# A minibinder against a stress-response A/B barrel protein

A protein surface that mixes small nonpolar patches with acidic side chains poses an awkward problem. A binder has to cover the patches while leaving the carboxylates access to water or to suitable partners. The site here was such a surface, made mostly of loops and helical residues on a stress-response A/B barrel domain-containing protein from Agaricomycetes. All structures and effects on binding described here were predicted by computer, and none was measured.

The target sequence, which may be one domain of the protein, was: MSAPIVHIVSFKYKDPAVAPEAARKFAALKDECKLDNGKGAPYIASFAGGSNISPEGMTKGLHQTFVMTFPDIPTRDYYLDHDPAHQAFKDYIFPLVEDAFVFDFKDGSYALAS

The starting design, a minibinder of 75 residues, was: MEINADGLSPEEVIELLEKGILAIVGTYTLVLYEPYVIIFKFTVDKNGKKIYTNPYQIDDDFDKVIEEIKKLLSQ

Modelled complex:
């Protein structure tokens, strides 16, 4: 089996009060993002998220982090570019965030692209 | 990793999928993600990047996967 694709997103909210609802909506994508234009099976392999509890002072001001995995690059690309549930979430979340961090990697791949 | 599988038998395509290799059949990319095989139709954008739209799944049952691969190879 191929190594999963890890997709990490962290948000800094303009108004921290939105964070519980924003997290709920993000987490719901695990059930809402489906193959066959919403009529097929869910395809996000795993989802974890939470508010920062690191004491190290190195969060860069970000409030919450979400980690999800996809089985492969085509599935991750479909999520990013075309999935209608994800597009709706982006429309909701984009005006609410002050800053974001996004980082994708294939598990076990450490070579830097140059 | 992905491999162009146009010249392979359906059984050879399944062997690739079971090894975790993405199989390209015509304008489709196939991926084993248990309990499904996910099938992506793709186009290529102006920069050479594959664009995957409307992925569907079939059960990863051997006979069903063989039949779907035969269908894609005949297109």
């Amino acid at each position: 089996m191929s190594a999963p694709i890890v997709h990490i997103v962290s948000f800094k909210y303009k108004d921290p009060a939105v964070a519980p609802e924003a997290a709920r909506k993000f987490a719901a994508l695990k059930d809402e993002c489906k193959l066959d234009n919403g009529k097929g099976a869910p395809y996000i392999a795993s989802f974890a998220g939470g508010s920062n509890i690191s004491p190290e002072g190195m969060t860069k001001g970000l409030h919450q982090t979400f980690v999800m995995t996809f089985p492969d690059i085509p599935t991750r690309d479909y999520y990013l570019d075309h999935d209608p549930a994800h597009q709706a979430f982006k429309d909701y979340i984009f005006p609410l965030v002050e800053d974001a961090f996004v980082f994708d990697f294939k598990d076990g791949s450490y070579a830097l692209a140059s | 990793m992905e491999i162009n599988a146009d010249g392979l038998s359906p059984e050879e395509v399944i062997e690739l999928l079971e090894k975790g290799i993405l199989a390209i059949v015509g304008t489709y990319t196939l991926v084993l993600y248990e309990p499904y095989v996910i099938i992506f139709k793709f186009t290529v954008d102006k920069n050479g990047k594959k664009i995957y739209t409307n992925p569907y799944q079939i059960d990863d049952d051997f006979d069903k996967v063989i039949e779907e691969i035969k269908k894609l190879l005949s297109q």

The binder faced the target mainly with its strands. Its L22, F40 and Y52 gathered around target P74, while V31 and Y33 met the neighboring D72 and P71. Binder Y36, I38, Y56 and Q57 lay along the target loop running from L35 to A41, and I51 and T53 reached target H82. Binder P55 rested on target L35 and Y78 and made a backbone-to-backbone hydrogen bond with D36.

A script chose the replacements. Each step was made on the working design, the best one so far, and compared with it.

## The aromatic contacts and the second helix

Step 1 combined Y33->I and Y52->V. The two binder tyrosines, on strands 3 and 5, had lain against target P71 and P74 respectively. The variant was inferior by the score, and the starting design stayed in place. No reliable binding pose emerged. Aromatic faces stack well on proline rings, and shorter, branched side chains may have been unable to reproduce that fit, although the loss could not be assigned to either replacement.

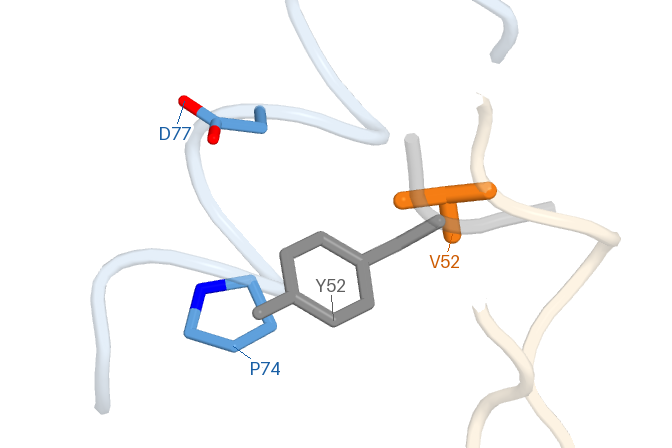
Y52->V is overlaid on the earlier design's pose near target P74 and D77, with the old side chain gray, the new one orange and target residues blue. In every panel, a dashed line is a polar contact in that particular model; the text follows the consensus of the predictions, so the two can differ.

Step 2 made L73->R in the binder's second helix, where the leucine had no consistent contact with the target. By the score this was superior, and it became the working design. The arginine had no consistent target contact either, so the interface did not explain the gain.

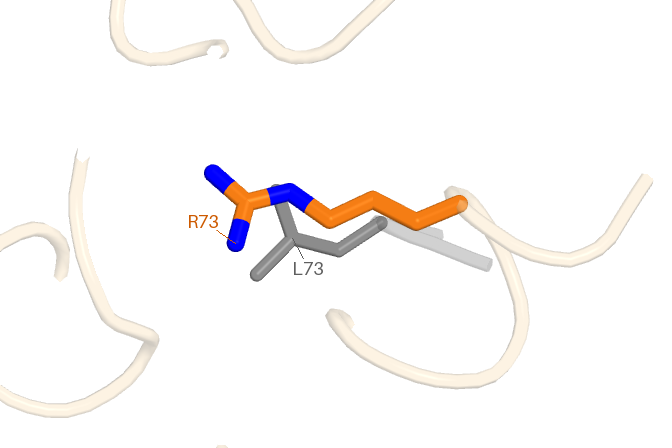
L73->R is shown with no target residue near enough to be drawn.

## The middle of the binder's sheet

In step 3, F40->Y added a hydroxyl to the strand 4 ring that sat against target P74 and T75. The score placed the variant as inferior, and F40 was retained. The complex could no longer be modelled with confidence. A hydroxyl needs both room and a hydrogen-bond partner, and the space around the tip of this ring may have offered neither.

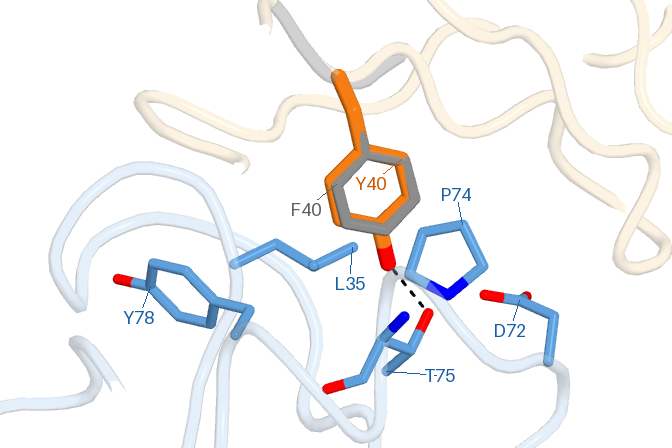
F40->Y is shown among target L35, D72, P74, T75 and Y78.

Step 4 paired I38->F on strand 4 with Q57->H on strand 6. Both original residues had touched target L35, and the glutamine also reached G40. This pair proved inferior by the score and was dropped. Its placement on the target was uncertain. Two rigid rings may have crowded the loop around target L35, but either one could have been responsible.

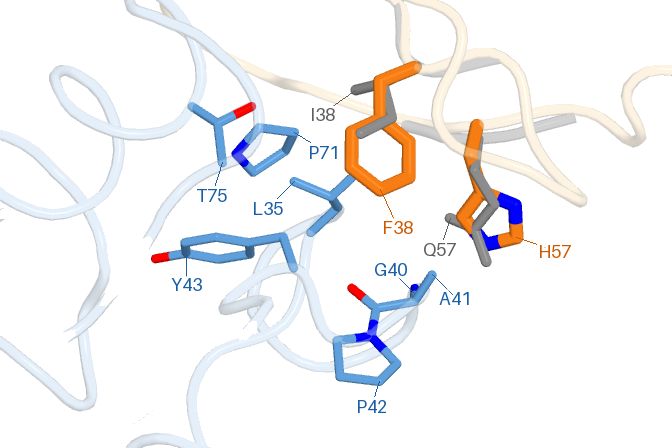
Q57->H and I38->F are shown near target L35, G40, A41, P42, Y43, P71 and T75.

Step 5 tried V31->R on strand 3, where the valine had rested against target D72. The result was far inferior by the score, so valine stayed. Although an arginine beside an aspartate suggests a salt bridge, the prediction gave no dependable pose. The position probably faced a sheltered part of the interface, where removing water from a long, charged side chain would cost more than the nearby acid could repay.

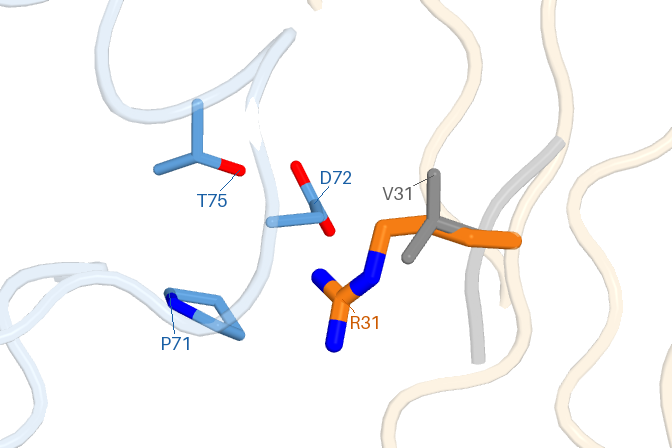
V31->R is shown beside target P71, D72 and T75.

Step 6, Y52->F, removed the hydroxyl from the binder ring lying on target P74. The score was essentially unchanged, and the working design kept its tyrosine. Phenylalanine preserved the contact with P74, which suggested that the ring supplied the useful interaction and the hydroxyl added little.

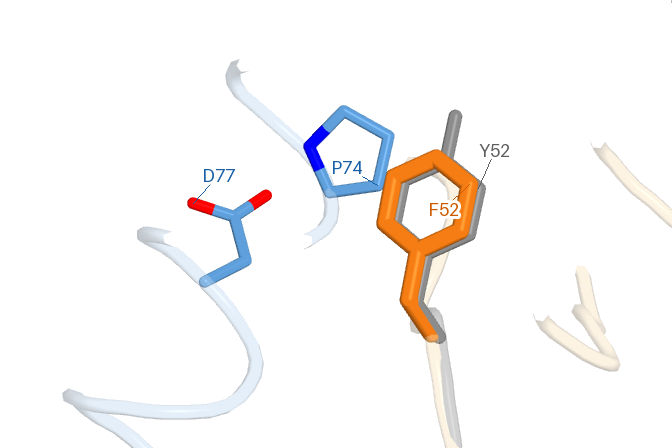
Y52->F is shown next to target P74 and D77.

Step 7 made V31->F, replacing the small side chain against target D72 with an aromatic one. The variant was far superior by the score and took over as the working design. F31 touched target P71 and P74 as well as D72, and binder F40 gained a contact with target Y78. Valine had probably left room that a larger nonpolar group could fill, here by reaching the prolines on both sides of the aspartate.

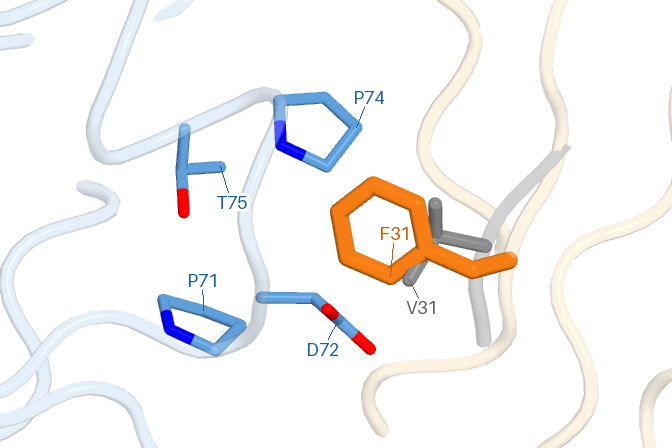
V31->F is shown with target P71, D72, P74 and T75.

## Around target P74 and the adjoining loops

Step 8 applied F40->Y to the design carrying F31, in which F40 touched target P74, T75 and Y78. By the score it was far inferior, and it was discarded. As in step 3, there was no trustworthy pose. The same added hydroxyl had now been unfavorable in two backgrounds, supporting the inference that this ring occupied a snug space poorly suited to a polar tip.

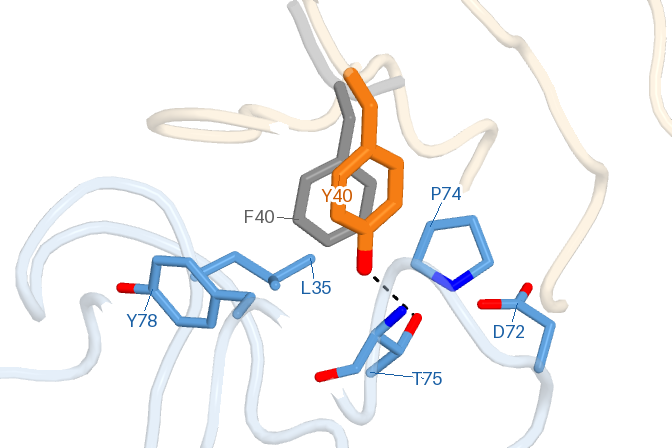
F40->Y is shown with target L35, D72, P74, T75 and Y78 around it.

Step 9 joined G20->Q to F40->V. The glycine, in a binder loop, had only grazed target M1 and S2, while F40 met P74, T75 and Y78. The combination came out far inferior by the score, leaving the working design as it was. The model did not settle on a binding arrangement. Valine may have left a cavity where the ring had been, or the loop may have needed a backbone shape that glycine adopts more easily than glutamine.

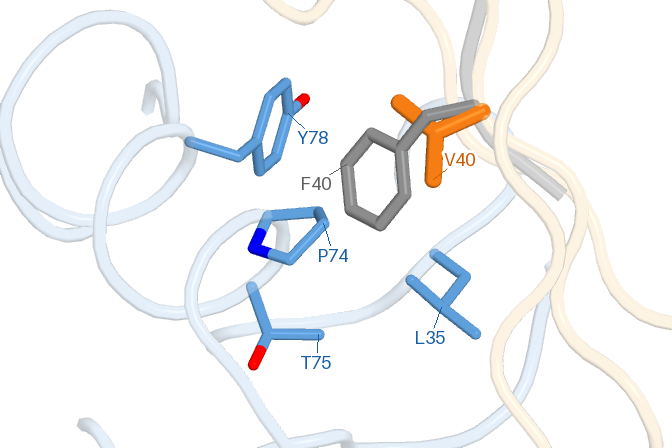
F40->V is overlaid on the earlier design's pose near target L35, P74, T75 and Y78.

Step 10 introduced Y33->D and Y52->K, exchanging the binder rings on target P71 and P74 for charged groups. The score rated this far inferior, and both tyrosines were kept. No convincing complex was predicted. Neither new side chain offered a flat face to a proline, and the aspartate may also have been unwelcome near target D72. As in step 1, the two positions changed together, so their separate effects remained unknown.

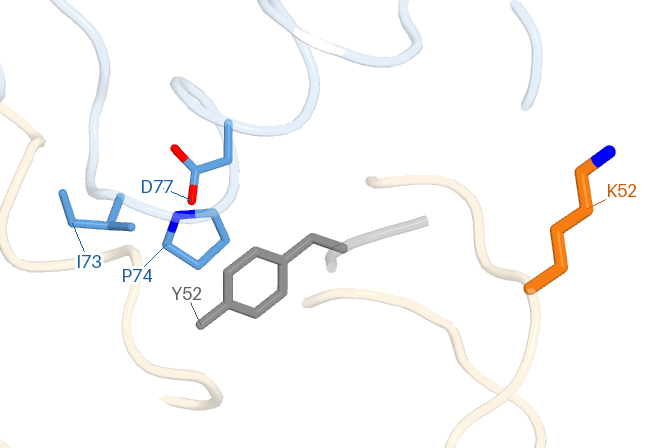
Y52->K is overlaid on the earlier design's pose beside target I73, P74 and D77.

Step 11 combined L22->F on strand 2 with Q57->H. The leucine had contacted target D72 and P74, and the glutamine by then touched L35, G40 and A41. This variant was far inferior by the score and was not carried forward. Its binding mode was unresolved. Either ring could have disturbed the fit, and because Q57->H had a companion both here and in step 4, its own effect was unclear.

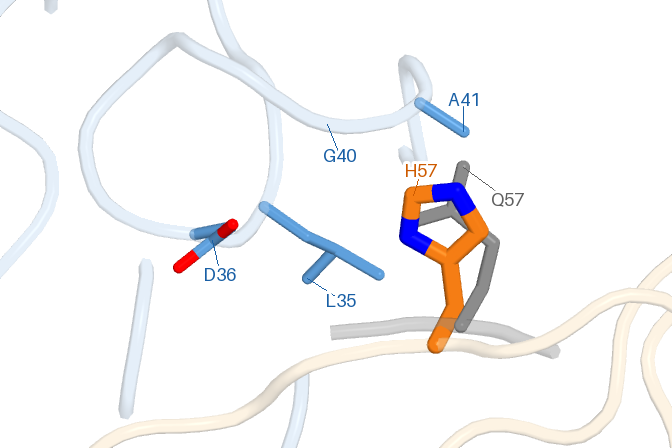
Q57->H is shown along target L35, D36, G40 and A41.

Step 12 made F31->I together with N54->D. F31 had spanned target P71, D72 and P74, whereas N54, in a binder loop, had no lasting target contact. The pair was superior by the score, and both replacements entered the working design. I31 touched only P74, D54 brushed target Y78, and binder Y33 gained a contact with target A45. A smaller nonpolar residue may have let the sheet settle differently, or the aspartate may have helped shape its loop. Neither could be credited alone.

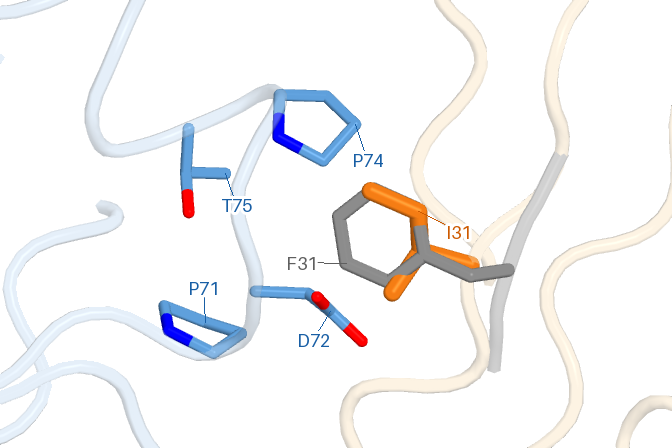
F31->I is shown near target P71, D72, P74 and T75.

Step 13, Y52->W, enlarged the ring that lay on target P74. The design was inferior by the score, so Y52 remained. Tryptophan kept the P74 contact and extended to target I73 and D77, yet the wider reach did not help. Since tyrosine and phenylalanine had performed alike, a single six-membered ring was probably enough, and the larger indole may have sat less comfortably.

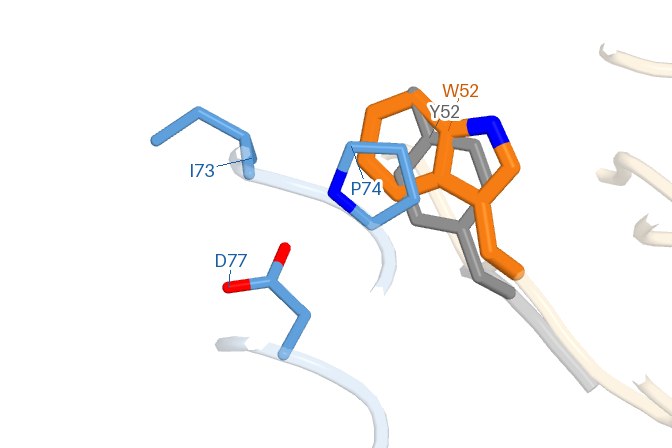
Y52->W is shown against target I73, P74 and D77.

## Strands 2 and 3 and their neighbors

Step 14 tested L22->F alone, at the leucine touching target D72 and P74. The score showed it to be far inferior, and leucine was retained. The phenylalanine held both contacts and added target S2. Elsewhere, binder I31 picked up target D72, while binder Y33 lost A45. The extra bulk may have shifted the sheet into a poorer fit, and this replacement could have accounted for the result of step 11 without any contribution from the histidine.

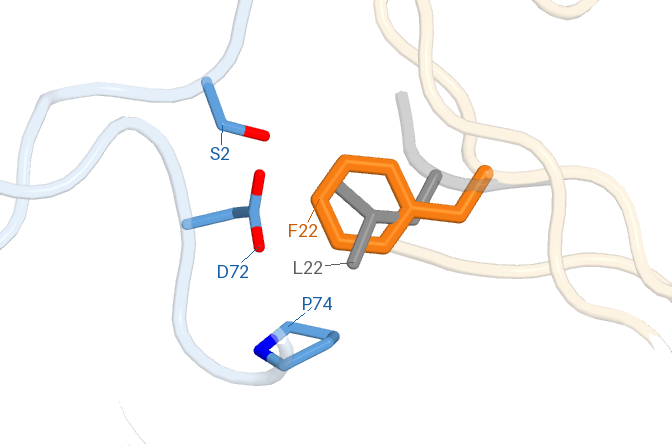
L22->F is shown with target S2, D72 and P74.

Step 15 made I31->L, exchanging the isoleucine against target P74 for its isomer. By the score the leucine version was superior, and it became the working design. L31 contacted target D72 in place of P74, and binder F40 lost its contact with target Y78. These changes did not obviously explain the gain. Leucine branches farther from the backbone than valine or isoleucine, as does phenylalanine, and that shape may have suited the available space.

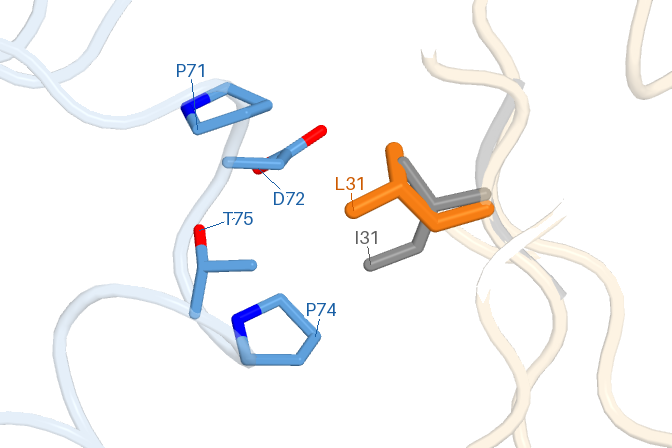
I31->L is shown beside target P71, D72, P74 and T75.

Step 16 paired L22->A with Y36->N. L22 had lain against target D72 and P74, and Y36, on strand 4, against A41. The outcome was far inferior by the score, and neither replacement was kept. The predicted pose was unreliable. Both replacements removed nonpolar surface, at separate parts of the interface, and either loss might have been enough to unsettle the complex.

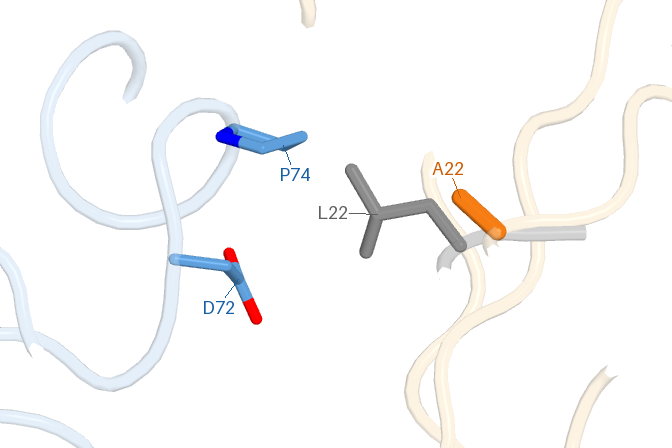
L22->A is shown near target D72 and P74.

Step 17 tried T29->K on strand 3, where the threonine made only glancing contact with target P74. It was far inferior by the score, and the threonine stayed. The binder could not be placed confidently. Even this marginal position may have been too close to the nonpolar cluster around P74 to accommodate a long side chain with a charged end.

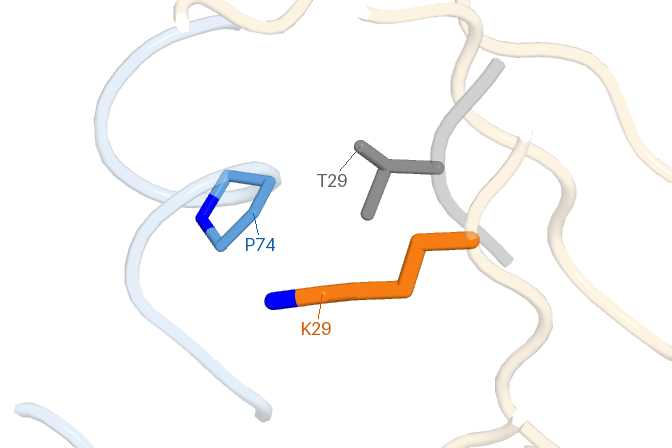
T29->K is shown next to target P74.

Step 18 made T29->L at the same lightly touching threonine. The score stayed about level, and the working design was unchanged. Leucine made firmer contact with target P74, and binder K49 formed a salt bridge with target D81, but these brought no net benefit. Set beside the lysine result, this suggested that the position tolerated added nonpolar bulk much better than a positive charge.

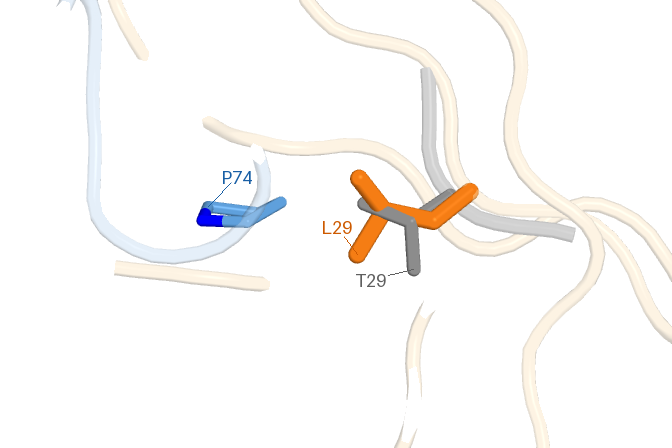
T29->L is shown beside target P74.

## The resulting interface

The best design overall was the one from step 15: MEINADGLSPEEVIELLEKGILAIVGTYTLLLYEPYVIIFKFTVDKNGKKIYTDPYQIDDDFDKVIEEIKKLRSQ

It differed from the start by V31->L, N54->D and L73->R. It was far superior to the starting design by the score, and its interface was predicted with confidence.

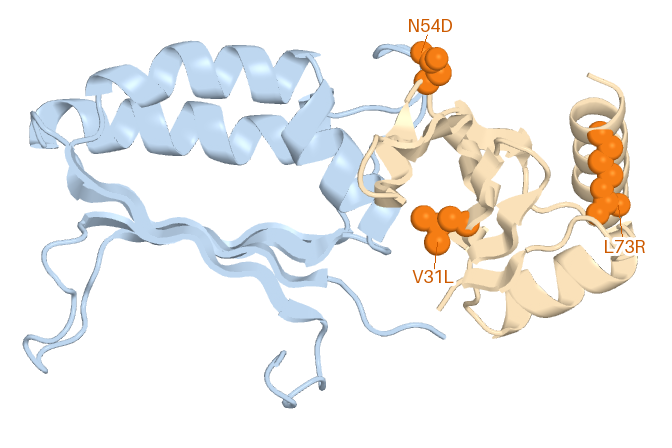
The whole final complex is shown with the target pale blue, the binder pale orange and the side chains that differ from the start as orange spheres.

## What this target wants from a binder

The predictions favored a closely fitted nonpolar surface over target P71, D72 and P74. At binder position 31, leucine was preferred, and phenylalanine had also been far superior to the original valine. Position 22 favored leucine over phenylalanine, position 40 favored phenylalanine over tyrosine, and position 52 accepted tyrosine or phenylalanine about equally. R73 was favored for reasons the contacts did not reveal, while D54 was never tested alone.

The rest of the modelled interface rested on binder Y33 against target Y43, A45 and P71, and on Y36, I38, Y56 and Q57 along the loop from L35 to A41. Binder P55 kept its backbone hydrogen bond to target D36, and T53 met H82. Positions 33, 36, 38 and 57 were changed only in pairs, all unfavorable, so their original side chains were the cautious choice. The others in this group went untested.

The predictions argued against positive charge at binder positions 29 and 31, despite the target's acidic residues, and against a hydroxyl on the ring at 40. They also disfavored extra bulk at 22 and 52, where larger side chains reached more of the target but were inferior by the score.